# Editing an antibody against prephenate dehydrogenase

The target was prephenate dehydrogenase from Alteromonadaceae, possibly a single domain of it: MLNILENIRQNLALAYEKAQECDQILDQLQQNGQGKFSAIFTDGFVTQATRFKPYVEEIAQDFYPYTQLSEAQQQQIEPQVLAAIVVKLEKVFSTQAKFQQSVSEAE

The starting binder was an antibody Fv: VH: QVQLQQSGPELVRPGVSVKISCKGSGYNFTSHAIHWVKQSHAKSLEWIGVFKPKKGKTNYNQKFKGRATMTVDKSSSTAYMELARLTSEDSAIYYCARLDLFGGGFLRFAYWGQGTSVTVSS VL: DIVLTQSPASLAVSLGQRATISCRASESLLSYGVNDLNWFQQKPGQPPKLLISAASHLVSGVPARFIGSGSGTDFSLNIHPVEEDDTAMYFCQQNLKRPWTFGGGTKLEIK

Computed backbone of the complex, before any changes:
Amino acid sequence: MLNILENIRQNLALAYEKAQECDQILDQLQQNGQGKFSAIFTDGFVTQATRFKPYVEEIAQDFYPYTQLSEAQQQQIEPQVLAAIVVKLEKVFSTQAKFQQSVSEAE
Amino acid sequence: QVQLQQSGPELVRPGVSVKISCKGSGYNFTSHAIHWVKQSHAKSLEWIGVFKPKKGKTNYNQKFKGRATMTVDKSSSTAYMELARLTSEDSAIYYCARLDLFGGGFLRFAYWGQGTSVTVSS
Amino acid sequence: DIVLTQSPASLAVSLGQRATISCRASESLLSYGVNDLNWFQQKPGQPPKLLISAASHLVSGVPARFIGSGSGTDFSLNIHPVEEDDTAMYFCQQNLKRPWTFGGGTKLEIK
Repeated sequence: MLNILENIRQNLALAYEKAQECDQILDQLQQNGQGKFSAIFTDGFVTQATRFKPYVEEIAQDFYPYTQLSEAQQQQIEPQVLAAIVVKLEKVFSTQAKFQQSVSEAE
Repeated sequence: QVQLQQSGPELVRPGVSVKISCKGSGYNFTSHAIHWVKQSHAKSLEWIGVFKPKKGKTNYNQKFKGRATMTVDKSSSTAYMELARLTSEDSAIYYCARLDLFGGGFLRFAYWGQGTSVTVSS
Repeated sequence: DIVLTQSPASLAVSLGQRATISCRASESLLSYGVNDLNWFQQKPGQPPKLLISAASHLVSGVPARFIGSGSGTDFSLNIHPVEEDDTAMYFCQQNLKRPWTFGGGTKLEIK
């Protein structure tokens, strides 16, 4: 249980770093007039945004209440709640990786 | 607006070379890969390869390696594709094409030249 | 090389009906939750025109009657209702692995 919470925290930090990198590239593409931007994710998130950072922020908001619990309360967290957060993280990471690959290919 | 303007039709004999040009305008030419595509019989499309002007890197479809040569003149924003030792099988329309990125990283051939017809006639 | 097999090679569809074009890939085109499969329309004397990217993403300015679907190895382009202007060649194309490849094309006629 505690290992899962620490893993999520570390992966959120990594997802933020990658989001900043990806969003800088998206900003440059927009400045260069390269097409229309739509929401990065069409389902799986409440957020609708053309950048990665707002989606990482949604995951952080989902996770934050569980970081405020006592150690005893954290042991009572339903596993499916944490699984849902991990699914969102995995979706963000895989899309960030695909985006970075696509950037390299277009150059 | 992005435009790719290709050189005019070529009628050539077997065994010679042809060099096709593709002038890019309306964008930063040196920041975007240029691709070449062959279309024979108005239905078969084949990717020839890509030239990435930023670092001067190329990648060729194995079917064309050794016969196709892609180059770029950065000062004129013009890409070239030379095809050597032509046979009747090389009679086709040749396109240059450029990718764009869209949304969450979709690569797609959004911009095409008008095509250059090459006819190899004995 | 990834082989894309389109079917049928040609079809004739009555005005206002549905046209369905199939594209089957020799291996999965799914990469990080995205299918690297595009659809093009080509009219005589013109270069290919992009209709759909990422299997199902309709390109801006393309009519909503063009619907792409499928995932992995099996994809389709549906046109409903078909209009006179839809008479053209249609190609699927993958950009997952080099060399990038195209389907053999499907000729659509409106009868």

Numbering runs sequentially along each chain. Antibody residues and edits are labelled heavy or light, and unlabelled residues belong to the target. The structures and the effects of each sequence change were all computed, not measured.

The site spanned the target's last helix and tail, from S94 to E107, and a helix and loop around L29 and K36. Heavy CDR-H3 lay against L29, S102 and V103, while light D36 and light R98 formed salt bridges with K98 and E105. Each mutant was built on the working design, the best one so far.

## 1. Heavy A33L

Relative to the starting design, heavy A33L made the antibody a far poorer predicted binder. The alanine in CDR-H1 had shared a backbone hydrogen bond with A106, and with leucine there was no reliable placement on the target. Such a close backbone approach may leave little room for a larger side chain.

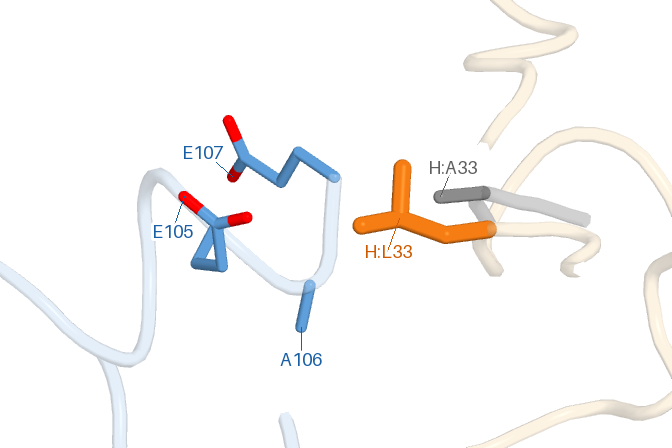
Heavy A33L laid onto the earlier pose near E105, A106 and E107, with the old side chain gray, the new one orange and the target blue. The close-ups each come from a single predicted structure, whose polar contacts are dashed; some don't hold up in repeat predictions, and the text doesn't count them.

## 2. Heavy H32Y/light S31D

Once heavy H32Y/light S31D was made, the predicted interaction was strengthened. In CDR-L1, the aspartate turned a glancing contact with the positive K98 into a salt bridge. The tyrosine, like the histidine before it, only brushed the target, while heavy L99 gained packing against E105 and A106, and heavy L101 against F99. Neither edit could be credited alone, and both entered the working design.

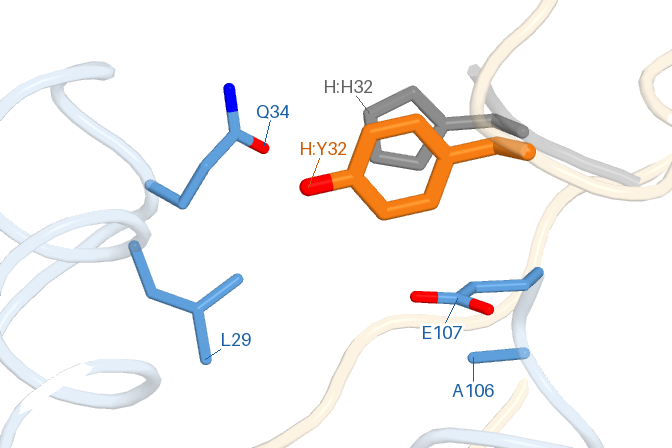
Heavy H32Y beside L29, Q34, A106 and E107.

## 3. Heavy Y32W/light D31S/light Y32N

For heavy Y32W/light D31S/light Y32N, the computed verdict was a loss. The tryptophan packed against L29, Q34 and A106 and hydrogen-bonded to Q34. However, light position 31 gave up its salt bridge, and the asparagine kept only S94 from the tyrosine's footprint on S94, A97 and K98. Those losses may have outweighed the new packing.

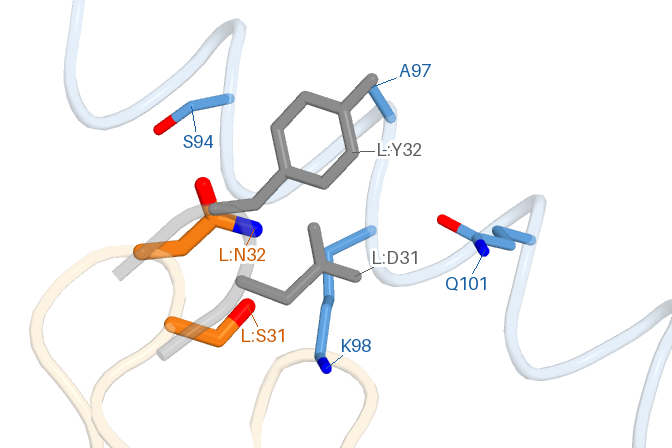
Light Y32N and light D31S facing S94, A97, K98 and Q101.

## 4. Heavy F102L/G103V

The modelled interface for heavy F102L/G103V was far worse than the working design's. In CDR-H3, the phenylalanine had rested on K36, F37 and S38, and the glycine had grazed L26, I40 and F99. The mutant had no dependable pose, so its contacts offered no explanation. Losing the ring or forcing a branched valine into the loop could have been responsible.

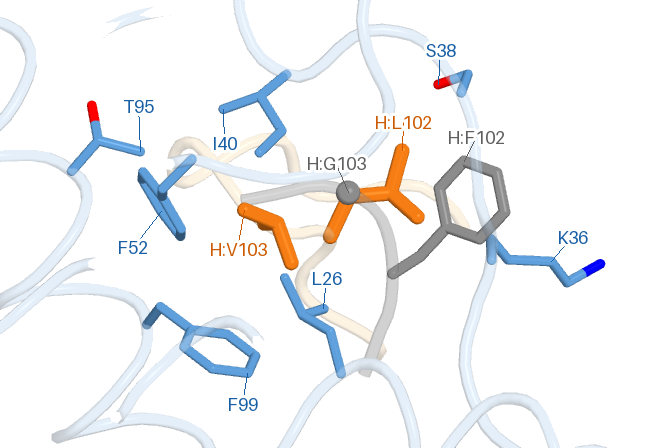
Heavy F102L and G103V among L26, K36, S38, I40 and F99.

## 5. Light R98L

Compared with the working design, light R98L gave a much poorer predicted binder. The CDR-L3 arginine had formed a salt bridge with E105, whereas leucine found no lasting contact. Heavy L99 and light W100 also lost their packing on E105, suggesting that the charge pair helped hold this glutamate against its neighbours.

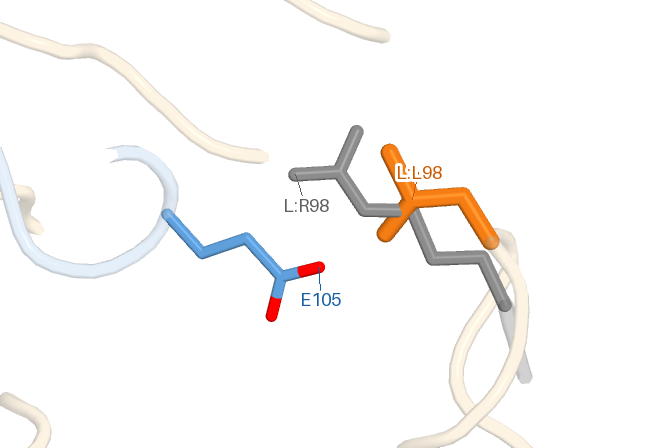
Light R98L near E105.

## 6. Light W100Y

With light W100Y in place, the predicted interaction grew stronger. The CDR-L3 tryptophan had simply packed against E105. Tyrosine kept that packing and added a hydrogen bond, as suits a hydroxyl beside a carboxylate. Farther away, heavy N28 gained packing and hydrogen bonds with N32, though some CDR-H3 contacts lapsed, so the benefit may not have been purely local. The edit joined the working design.

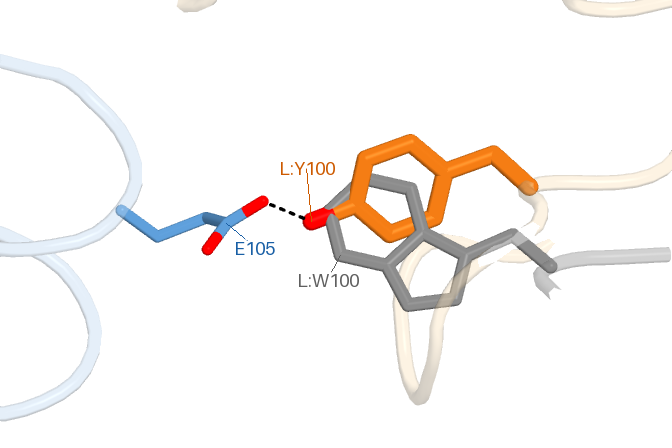
Light W100Y next to E105.

## 7. Heavy Y32L/K52R/G104L

Heavy Y32L/K52R/G104L was computed to be a loss. By now heavy Y32 packed along L29 and N32 to Q34 and made hydrogen bonds to the target's backbone, all of which leucine surrendered. The arginine traded a backbone bond with S104 for one with E105, adding a salt bridge, and heavy L104 reached the hydrophobic I40, F52 and F99. The pose shifted and heavy N28 left N32, making blame hard to assign.

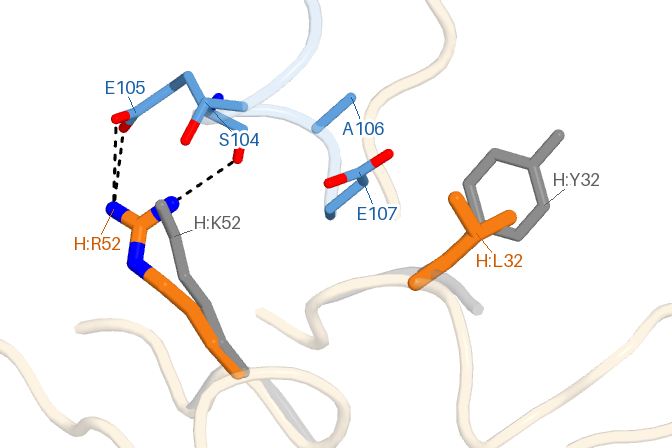
Heavy Y32L and K52R near S104 to E107, with the old binder laid onto the new pose.

## 8. Heavy G104P/light D31S

The interface for heavy G104P/light D31S was predicted to be worse than the working design's. Proline packed against L26, I40, F52 and F99, a hydrophobic patch that glycine had hardly reached. Serine still touched K98 but could not form a salt bridge, and heavy N28 lost its bonds to N32. The added packing apparently did not cover these costs.

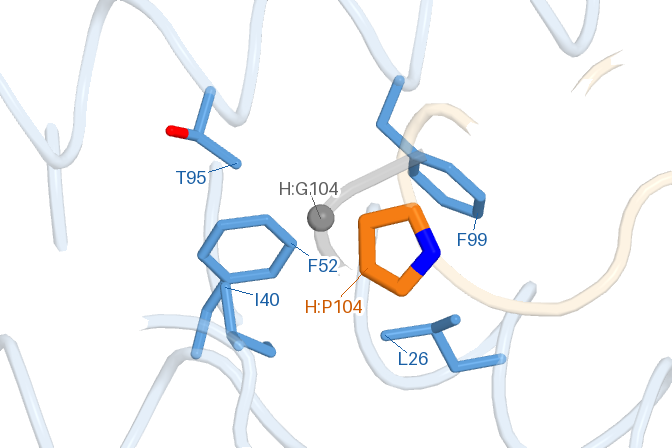
Heavy G104P against L26, I40, F52, T95 and F99.

## 9. Heavy K54D

Relative to the working design, heavy K54D made a far poorer predicted binder. The CDR-H2 lysine had formed a salt bridge with E107, the target's last residue. Aspartate made no stable contact, and the bonds from heavy N28 to N32 disappeared too. A negative side chain was probably unwelcome beside this acidic tail.

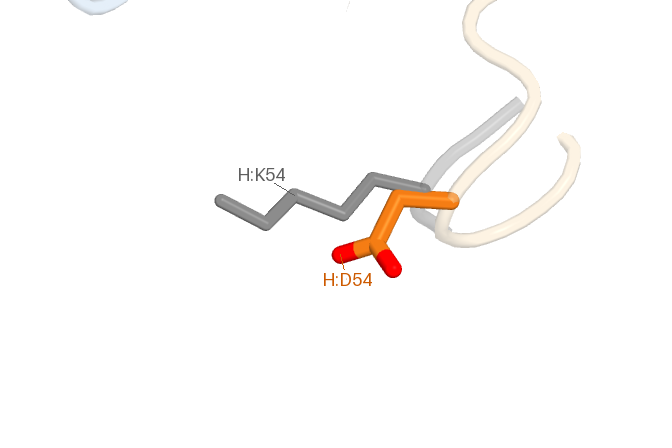
Heavy K54D, with the old binder laid onto the new pose and no target residue close enough to draw.

## 10. Heavy F106Y/heavy L107H/light Y100R

Once heavy F106Y/heavy L107H/light Y100R was made, the predicted interaction was severely undermined. The new tyrosine hydrogen-bonded to K98, which phenylalanine had not steadily reached, and the histidine bonded to the backbone of S102 but lost leucine's packing on E105. Despite its complementary charge, the arginine failed to replace light Y100's hydrogen bond and packing on E105. Stripping two partners from that glutamate was a plausible cause.

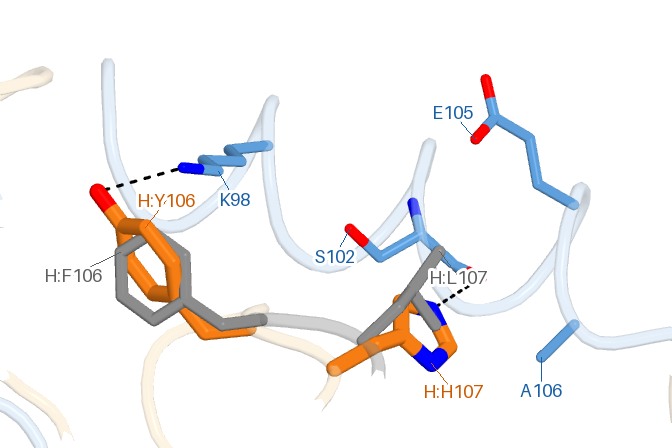
Heavy F106Y and L107H alongside K98, S102, E105 and A106.

## 11. Heavy L101I/heavy G105S/light R98D

The computed verdict on heavy L101I/heavy G105S/light R98D was a loss. Isoleucine stayed on S102 and V103 and added A106, but gave up F99 and a backbone bond to Q34. Serine kept glycine's bond to S102 and added packing on K98 and F99. The aspartate replaced a salt bridge with a like charge beside E105, the likeliest liability, although heavy K52 picked up a bridge to that glutamate.

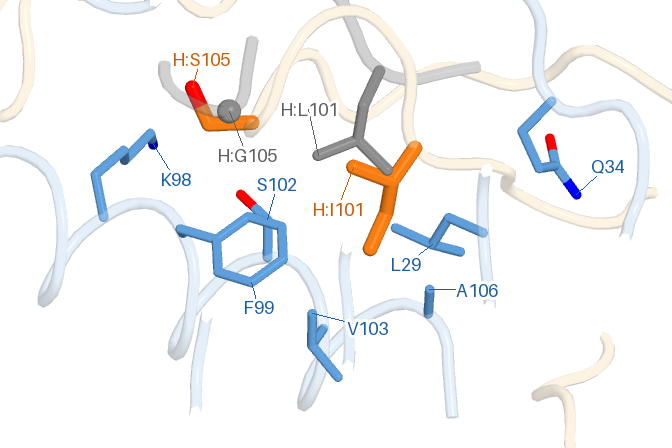
Heavy L101I and G105S among L29, Q34, K98, F99, S102 and V103.

## 12. Heavy G103P/heavy G104P/light D31S

The modelled interface for heavy G103P/heavy G104P/light D31S was better than the working design's. Heavy P103 exchanged glycine's backbone bond to S38 for packing on F37, and heavy P104 nestled against L26, F37, I40 and F99. Heavy F102 gained L26, L29 and G35, while light S31 held K98 through a hydrogen bond instead of a salt bridge.

This differed from mutant 8 only by heavy G103P, so that edit turned a predicted loss into a gain. Adjacent prolines may have stiffened the loop into a shape suited to the hydrophobic patch. All three edits were carried forward.

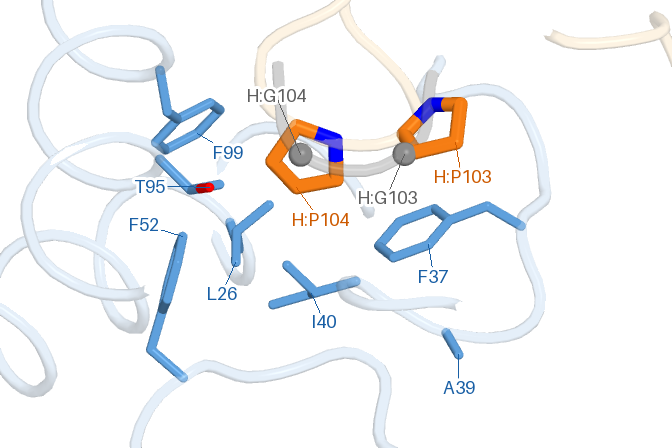
Heavy G103P and G104P against L26, F37, I40, F52 and F99.

## 13. Heavy P53L/K54R

Set against the working design, heavy P53L/K54R gave a roughly equivalent predicted binder. Neither proline nor leucine engaged the target, and arginine preserved the lysine's salt bridge to E107 while adding some packing. Together with mutant 9, this suggested that positive charge mattered more than which residue supplied it. The working design stayed unchanged.

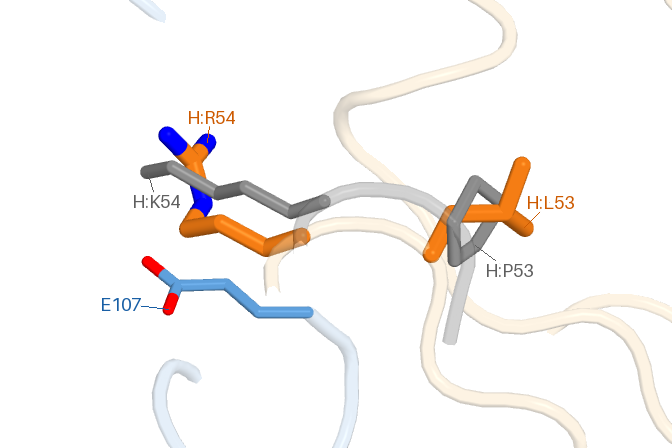
Heavy P53L and K54R near E107.

## 14. Heavy D100W/P104A

After heavy D100W/P104A, the predicted interaction was much weaker. Where aspartate had only skimmed G35, tryptophan packed against L29, S102, V103 and A106 and hydrogen-bonded to S102. Alanine lost the proline's packing on L26, F37, I40 and F99, and the pose shifted. The bulky ring may have displaced the loop, or the smaller alanine may have loosened it.

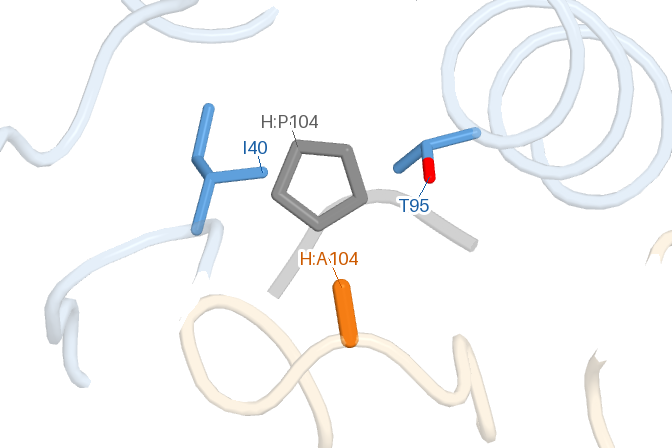
Heavy P104A near I40 and T95, with the old binder laid onto the new pose.

## 15. Heavy F102S/light S31Y

Heavy F102S/light S31Y came out as a predicted loss. The phenylalanine had covered L26, L29, Q34, G35 and F37, and the small, polar serine held none of them. The tyrosine merely brushed K98 and Q101, giving up the hydrogen bond to K98. Both edits removed contacts, so either could have contributed.

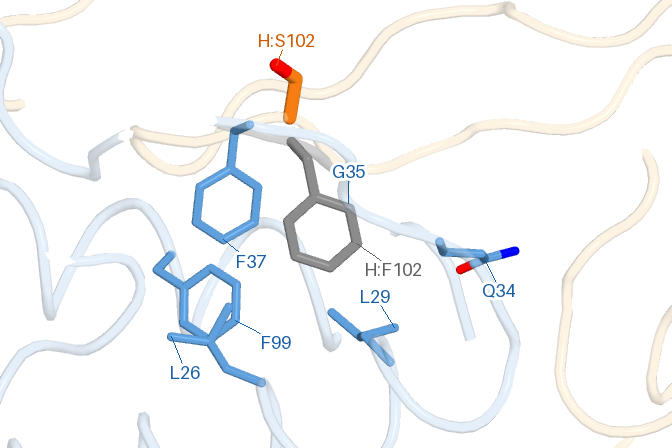
Heavy F102S facing L26, L29, Q34, G35, F37 and F99.

## 16. Heavy R98Q/light Y32T/light D36E

The interface for heavy R98Q/light Y32T/light D36E was expected to be worse than the working design's. Glutamine lost only a faint contact with G33, and glutamate retained the salt bridge to K98. Threonine, however, abandoned the tyrosine's packing on A97 and K98. As in mutant 3, shrinking light Y32 accompanied a decline, though neither mutant tested it alone.

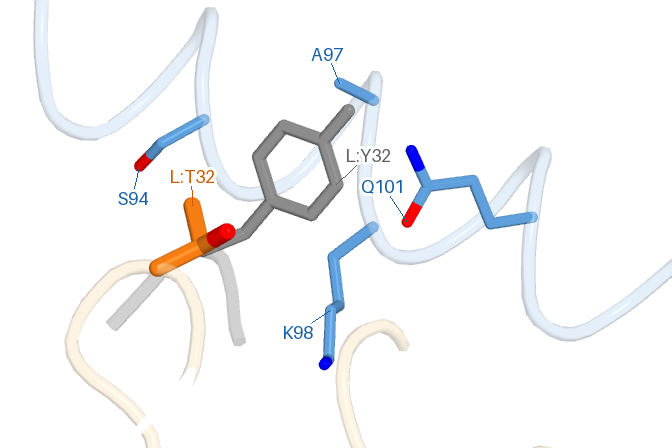
Light Y32T beside S94, A97, K98 and Q101.

## 17. Heavy K52N/L107N

Relative to the working design, heavy K52N/L107N made a poorer predicted binder. The lysine had hydrogen-bonded to the backbone of S104 and E105, while the shorter asparagine kept only the packing on E107. Heavy N107 touched S102 in place of leucine's contact with E105, and heavy K54 lost its salt bridge. The hold on the tail appeared to have slackened.

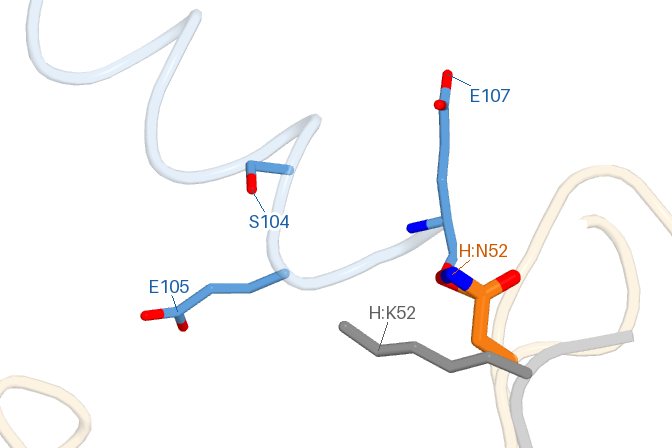
Heavy K52N near S104, E105 and E107.

## 18. Heavy K52T/R98Y

Once heavy K52T/R98Y was made, the predicted interaction was weakened. Threonine also kept the packing on E107 but lost both backbone hydrogen bonds, probably for lack of reach. The tyrosine just swapped a faint contact with G33 for one with Q34, leaving the lysine's removal as the more likely cause.

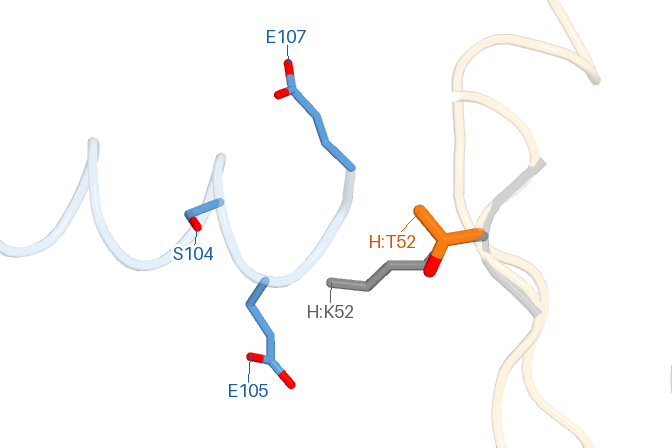
Heavy K52T near S104, E105 and E107.

## The final design

The best design overall was mutant 12: VH: QVQLQQSGPELVRPGVSVKISCKGSGYNFTSYAIHWVKQSHAKSLEWIGVFKPKKGKTNYNQKFKGRATMTVDKSSSTAYMELARLTSEDSAIYYCARLDLFPPGFLRFAYWGQGTSVTVSS VL: DIVLTQSPASLAVSLGQRATISCRASESLLSYGVNDLNWFQQKPGQPPKLLISAASHLVSGVPARFIGSGSGTDFSLNIHPVEEDDTAMYFCQQNLKRPYTFGGGTKLEIK

It carried heavy H32Y/G103P/G104P and light W100Y, with light position 31 back at its original serine. It was predicted to bind far better than the start, though confidence in its modelled interface was only moderate.

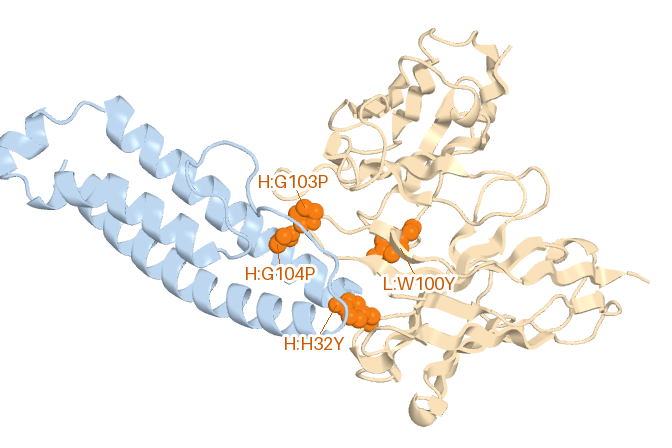
The final complex, with the target pale blue, the binder pale orange and side chains that differ from the start as orange spheres.

## What this target wants

At the acidic tail, the predictions favored positive side chains: light R98 for E105, and lysine or arginine at heavy 54 for E107. Light Y100 added a hydrogen bond to E105, heavy K52 reached the tail's backbone, and a small heavy A33 sat close to A106. Single edits supported light 98, light 100, heavy 33 and heavy 54 most directly.

On the hydrophobic patch of L26, L29, F37, I40 and F99, they favored heavy F102 followed by two prolines, with heavy L101 and heavy Y32 packing nearby. Around K98, the favored design offered an acid at light 36, an aromatic ring at light 32 and a small polar residue at light 31.

The predictions argued against removing or reversing the positive charges facing the tail, enlarging heavy A33 and, less directly, shortening heavy K52, heavy F102 or light Y32. Extra contact at one position was no guarantee of a predicted gain when established contacts were lost elsewhere.